The target was a DUF1905 domain-containing protein from Actinomycetes, or possibly one domain of it.

Target sequence: MGQGDAVPGTGGGWAGFDAVLAPLAWGRSVYTVVRLPGDLVEAARREGTHRLEGHVEAQPVNVGIARADVLPGAFFYVGRPLLRRLEARPGDLVRCRLRPVDPDVVPVPEDVREALAAAGAGAALAALPAARQRRLLVPVESAATGATRARRIEALVRELR

Starting 79-residue minibinder: SQEELEKKVDELIQELLTKLDEAEKKGEDPDEIMKAYLEGAKGFRDKEEELYEQFIEIALKLGIDLSKLKPVFEEFQKQ

The predicted pose of the binder on its target:
């Protein structure tokens, strides 16, 4: 049956491509991004989603499609946690296999699940609409330090008890 | 204190994410919300650049189109 291994499409949905971990100089900072093939971005648009799932090398990902004036086309942001898991640096070439995904699919980190369970609220996050789940998780995933991450997990647990 | 400031930063981030989520559900343009929070970051003397960077990282993680924020960024860069 039709898979989109070599050509992005709606039939199987998967796009396989190599991409450079590229710089995005925006404002006073430089961000690491992966530029996306146009056909994959169009497939996501047709499915009514701005989210992609799949793998960068062996690492599972769930990422948002973004754009900026200074870079043609669309891309997704590669944060420091993903760079560390990839053992990669800006400028490296990485293999991507991605497809559009329902934004209701919200991955939950194990430390968050464990903290909720320890507080007797193990099902509380999953019971929320996905948009609220993602809203609560993004600050945890964006934390620059372990101390900030821990504080944000505590706040999430407190809110859900 | 430093701890109090960090908690305020966490609260602002949560408020921003709530407003962006609501705007997306309503089909409203997120750039006015981002503008307001980037302007508010100017009021945090020792944390302005940190807040700015965190707001931009959040927008990128959520897949928000940064092109719509260009006027705010051009004004910010002039400082």
């Amino acid at each position: 049956m039709g898979q989109g291994d070599a050509v992005p499409g709606t039939g199987g949905g998967w796009a396989g491509f190599d991409a450079v971990l590229a710089p995005l100089a925006w404002g006073r900072s430089v961000y690491t991004v992966v530029r996306l093939p146009g056909d994959l971005v169009e497939a996501a648009r047709r499915e009514g989603t701005h989210r992609l799932e799949g793998h960068v090398e062996a690492q599972p990902v769930n990422v948002g499609i973004a754009r900026a004036d200074v870079l043609p086309g669309a891309f997704f942001y590669v944060g420091r946690p993903l760079l560390r898991r990839l053992e990669a640096r800006p400028g490296d070439l990485v293999r991507c296999r991605l497809r559009p995904v329902d934004p209701d699919v919200v991955p939950v980190p194990e430390d968050v699940r464990e903290a909720l369970a320890a507080a007797g609220a193990g099902a509380a996050l999953a019971a929320l609409p996905a948009a609220r789940q993602r809203r609560l998780l993004v600050p945890v995933e964006s934390a620059a330090t372990g101390a900030t991450r821990a504080r944000r997990i505590e706040a999430l647990v407190r809110e859900l008890r | 204190s430093q701890e109090e400031l960090e908690k305020k930063v966490d609260e602002l981030i949560q408020e921003l994410l709530t407003k962006l989520d609501e705007a997306e559900k309503k089909g409203e343009d997120p750039d006015e919300i981002m503008k307001a929070y980037l302007e508010g970051a100017k009021g945090f003397r020792d944390k302005e650049e940190e807040l700015y960077e965190q707001f931009i990282e959040i927008a990128l993680k959520l897949g928000i189109d940064l092109s719509k924020l260009k006027p705010v960024f051009e004004e910010f860069q002039k400082q």

The site spanned strands and loops bearing target W26, Y31, F75 and Y77, together with a neighboring arginine-rich helical region. The binder met it through helices 1, 3 and 4 and the loop between the latter two. All structures and effects on binding described here were computed, not measured in a laboratory. Each step altered the binder, starting from the current lead, the best design up to that point.

Step 1 changed K to F at position 61 in helix 3, where lysine had packed on target Y77 and made a backbone hydrogen bond to R51. The variant ranked higher and became the current lead. Phenylalanine kept the backbone bond and packed on target V138 and E141. A ring probably suited this partly nonpolar spot better than a flexible, charged chain.

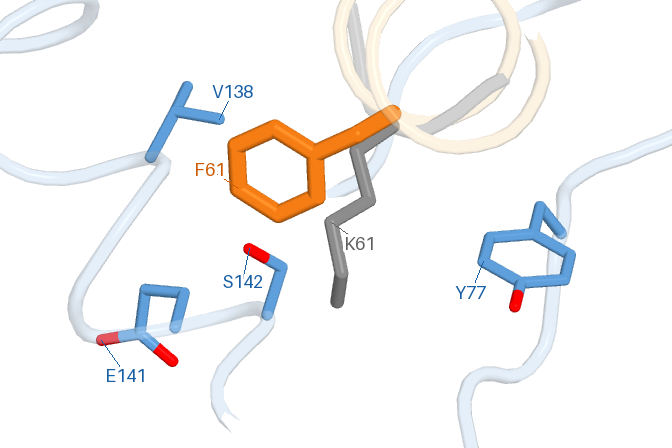
K to F at position 61, with the old side chain gray, the new one orange, and target Y77, V138, E141 and S142 blue. Dashes in these pictures mark polar contacts in a single prediction; the text follows the consensus of the predictions, so the two can differ.

Step 2 changed D to E at loop position 65, which had rested against target R67. This was predicted to impair binding and was dropped. Glutamate still touched R67, but binder S67 lost its hydrogen bond to the backbone of target D69, suggesting that the longer chain disturbed the loop.

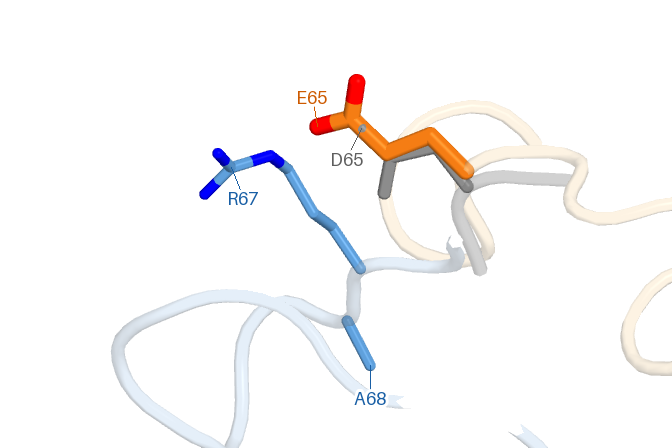
D to E at position 65, with target R67 and A68.

Step 3 combined Y to F at position 52 in helix 3 with K to R at position 70 in helix 4. The tyrosine had made no steady contact, while the lysine had formed a salt bridge with target D69. The pair was predicted to stabilize the complex, and both were kept. Both new side chains packed on target W26, and arginine retained the salt bridge. Fuller coverage of the tryptophan may explain the gain, though neither change was isolated.

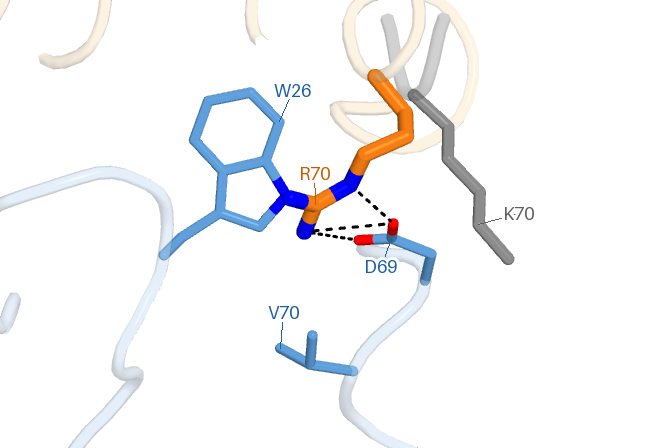
K to R at position 70, with target W26, D69 and V70.

Step 4 changed Q to K at position 54 in helix 3, a hydrogen-bond partner of target R152. The ranking barely moved, and glutamine stayed. Lysine found no steady contact, so that bond appeared to contribute little.

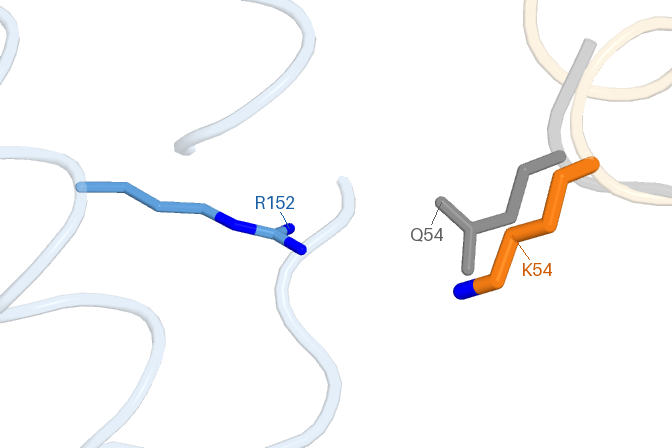
Q to K at position 54, with target R152.

Step 5 changed Q to A at position 77 in helix 4, which had only grazed target R28. Predicted binding was essentially unchanged, as was the current lead. Alanine made a backbone hydrogen bond to R28, while binder I58 lost contact with target V138. The glutamine side chain seemed dispensable.

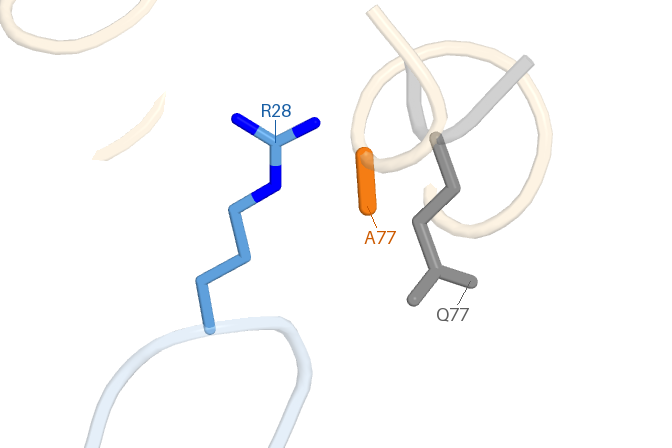
Q to A at position 77, with target R28.

Step 6 changed G to I at loop position 63, which had lain lightly against target G64, I65 and A66. The variant ranked lower and was discarded. Isoleucine only brushed A66, and contacts rearranged, with binder L60 leaving target F75 and binder D65 leaving target R67. The turn may have needed a backbone shape accessible to glycine but not to a branched residue.

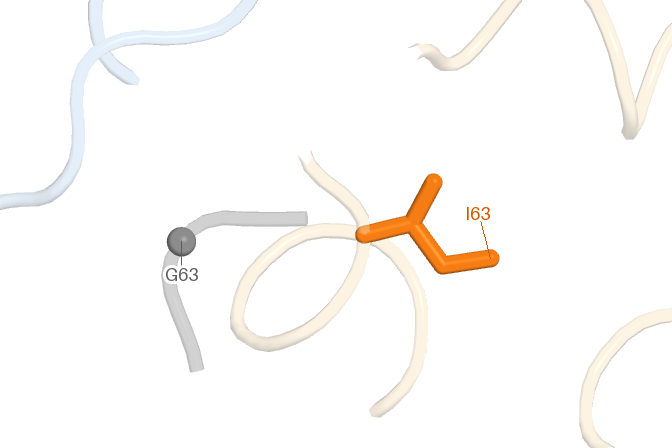
G to I at position 63, with the old binder laid onto the new pose and no target residue close enough to draw.

Step 7 changed E to T at position 53 in helix 3, then in faint contact with target S29 and Y31. The two designs ranked about equally, so glutamate remained. Threonine hydrogen-bonded to S29, suggesting that a short polar residue could serve here, while binder E6 lost its salt bridge to target R151.

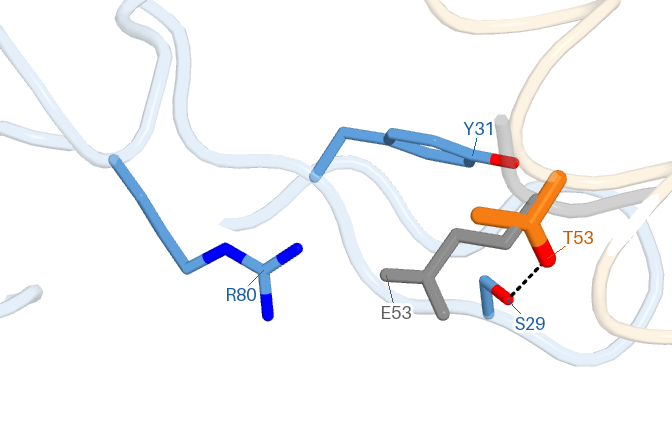
E to T at position 53, with target S29, Y31 and R80.

Step 8 changed L to E at position 60 in helix 3, where leucine had nestled against target Y31, F75 and Y77. The change was predicted to destabilize the complex and was rejected. The binder shifted, and glutamate instead formed a salt bridge with target R51, packed on V63 and hydrogen-bonded to the G64 backbone. These contacts probably could not repay the loss of nonpolar packing in the aromatic pocket.

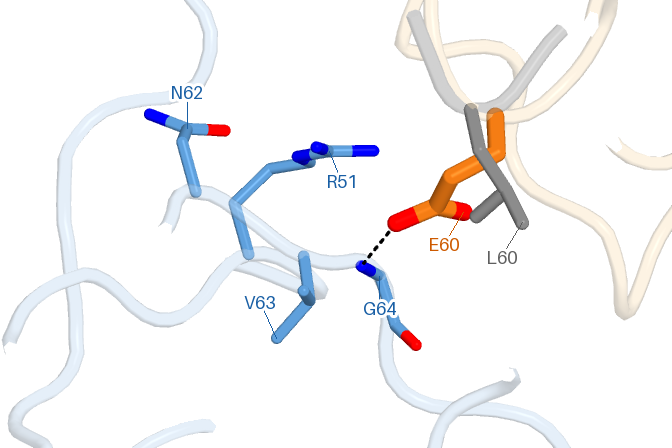
L to E at position 60, with target R51, N62, V63 and G64 and the old binder laid onto the new pose.

Step 9 changed F to K at position 52, whose ring had packed on target W26. Lysine ranked lower, and phenylalanine was retained. The new residue had no steady target contact; it likely gave up nonpolar packing and may have been repelled by nearby target R28.

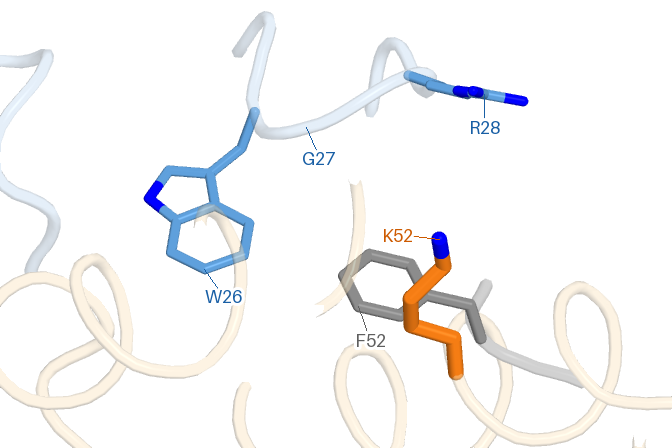
F to K at position 52, with target W26, G27 and R28.

Step 10 paired F to H at position 52 with E to Y at position 57, also in helix 3. The old residues had packed on target W26 and hydrogen-bonded to target Y77, respectively. Together the changes were predicted to impair binding, and neither was kept. Histidine made no steady contact. Tyrosine packed on target Y77, V138, E141 and S142 without the hydrogen bond, while binder F61 lost Y77 and S142. The two rings may have competed for space, but either change could have been responsible.

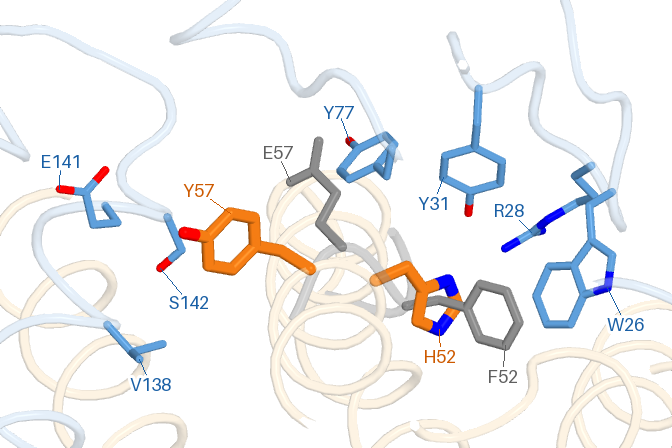
E to Y at position 57 and F to H at position 52, with target W26, R28, Y31, Y77, V138, E141 and S142.

Step 11 changed L to R at position 62, at the end of helix 3, where leucine had packed on target V138. This was predicted to improve binding and gave a new current lead. Arginine lay near the like charge of target R135, and binder E6 and D10 lost their salt bridges in the target's R151 and R152 region. These contacts did not explain the gain.

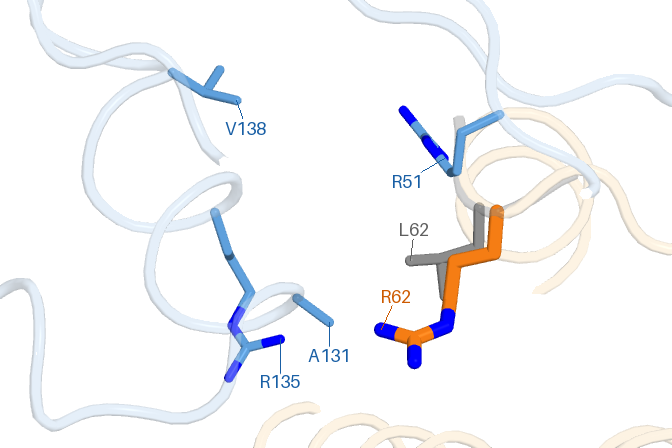
L to R at position 62, with target R51, A131, R135 and V138.

Step 12 changed L to I at loop position 66, which had packed on target W26 and A68 and hydrogen-bonded, backbone to backbone, with R67. The ranking held level, and leucine stayed. Isoleucine reproduced these contacts, so either aliphatic shape seemed to fit.

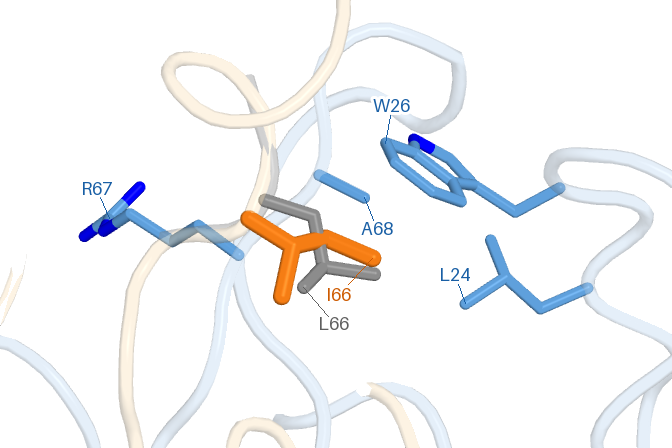
L to I at position 66, with target L24, W26, R67 and A68.

Step 13 changed R to F at position 62, where arginine had sat near target R135. The result ranked lower and was set aside. Phenylalanine packed on target V138, as leucine once had, while binder D21 lost a salt bridge to R135. Nonpolar packing here may have held helix 1 in a less favorable position.

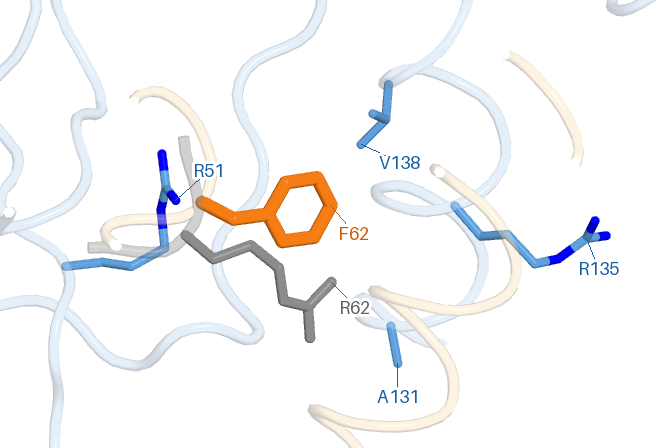
R to F at position 62, with target R51, A131, R135 and V138.

Step 14 changed L to F at position 60, the residue seated among target Y31, F75 and Y77. The variant ranked far lower and was abandoned. It could not be placed reliably on the target, plausibly because the pocket had no room for a larger, rigid ring.

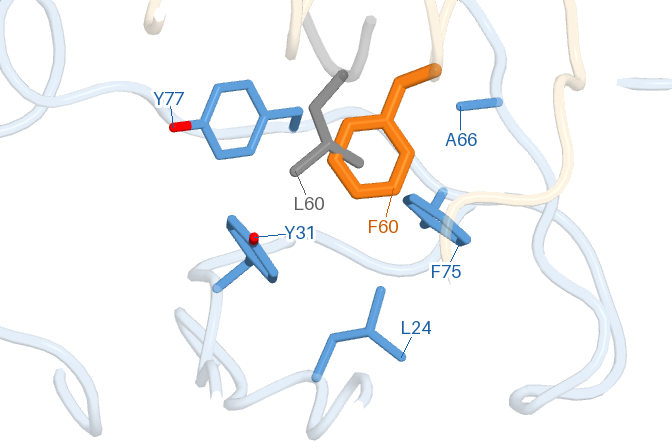
L to F at position 60, with target L24, Y31, A66, F75 and Y77.

Step 15 changed K to A at position 25 in helix 1, which had lacked any steady target contact. Alanine was predicted to stabilize the complex and was carried forward. It just reached target P129, and binder D21 gained packing on target R132. Removing a long, positive side chain may have let helix 1 settle against this arginine-rich surface.

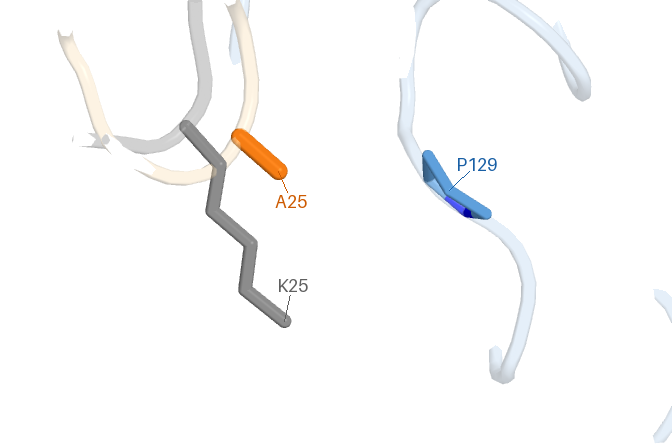
K to A at position 25, with target P129.

Step 16 combined E to P at position 49, E to M at position 53 and R to P at position 70. The old residues had formed a salt bridge with target R28, a hydrogen bond with S29, and contacts with W26 and D69, respectively. The combination was predicted to impair binding severely and was discarded. No dependable binding arrangement emerged. Prolines could have disrupted helices 3 and 4, and the polar partners were removed too, so no single cause could be assigned.

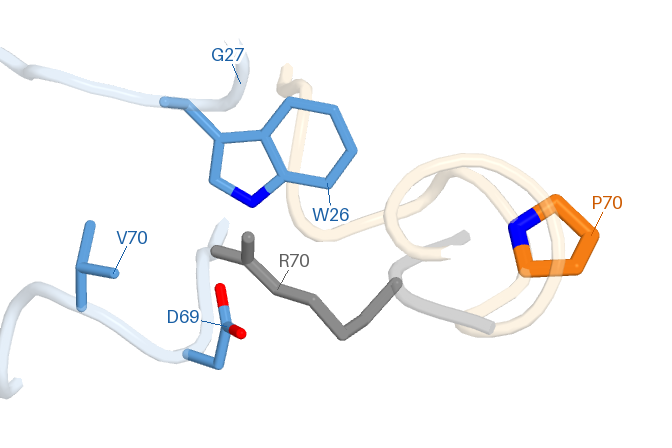
R to P at position 70, with target W26, G27, D69 and V70 and the variant laid onto the earlier design's pose.

Step 17 combined E to D at position 53 with L to F at position 69 and Y in place of F at position 73, the latter two in helix 4. The glutamate had hydrogen-bonded to target S29, and both others had packed on W26, with F73 also touching G27 and R28. This design ranked higher and became the current lead. Aspartate kept the S29 bond, both rings packed on W26, tyrosine retained G27, and binder F61 gained contact with target G79. A snugger aromatic enclosure of W26 was a plausible cause, though the changes were not separated.

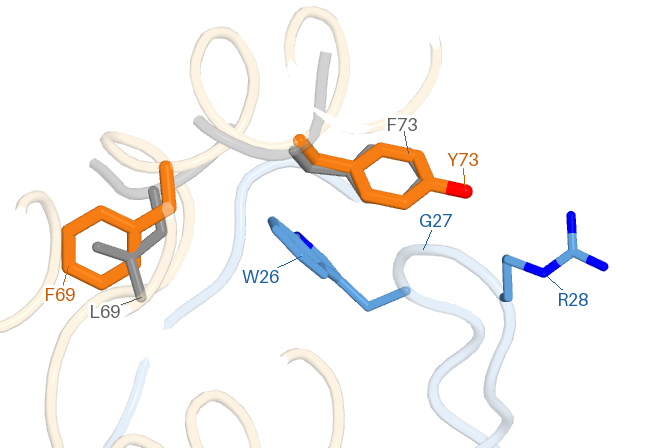
F to Y at position 73 and L to F at position 69, with target W26, G27 and R28.

Step 18 changed R to L at position 70, where arginine had packed on target W26 and formed a salt bridge with D69. Leucine was predicted to destabilize the complex and was not adopted. It made only glancing contact with either residue, probably lacking both the reach and the charge required.

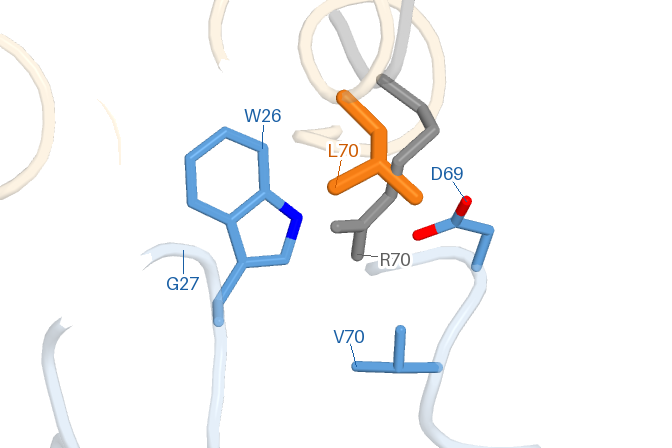
R to L at position 70, with target W26, G27, D69 and V70.

The design from step 17 was the best overall, ranking far higher than the start with a confidently predicted interface. It carried the new residues A25, F52, D53, F61, R62, F69, R70 and Y73.

Final sequence: SQEELEKKVDELIQELLTKLDEAEAKGEDPDEIMKAYLEGAKGFRDKEEELFDQFIEIALFRGIDLSKFRPVYEEFQKQ

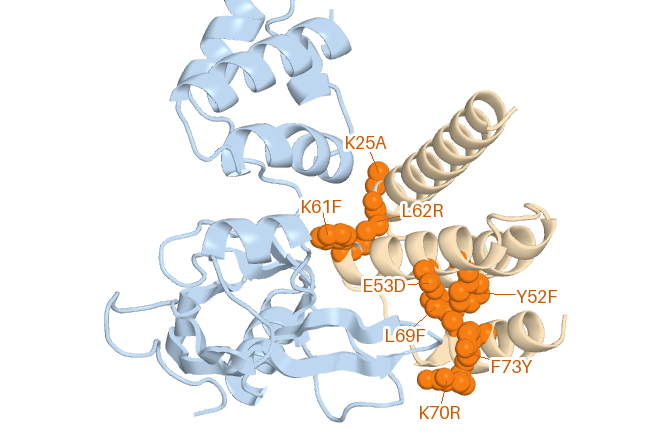
The final complex, with the target pale blue, the binder pale orange, and side chains that differ from the start as orange spheres.

Overall, the predictions favored a binder that surrounded target W26 with aliphatic residues at 56 and 66, rings at 69 and 73, and an arginine at 70 that also paired with target D69. They favored leucine at 60 for the target's Y31, F75 and Y77 pocket, with phenylalanine at 61 and a hydrogen-bonding glutamate at 57 beside Y77. At the edges, the preferred design placed binder E49 against target R28 and a polar residue at 53 against S29, while binder T18, D21 and E24 met the arginines at target positions 132, 134 and 135. Alanine was favored at 25, phenylalanine over lysine at 52, and arginine at 62 for unclear reasons. The predictions argued against an acid or a ring at 60, leucine at 70, larger residues at loop positions 63 and 65 and, less certainly, prolines in the contacting helices.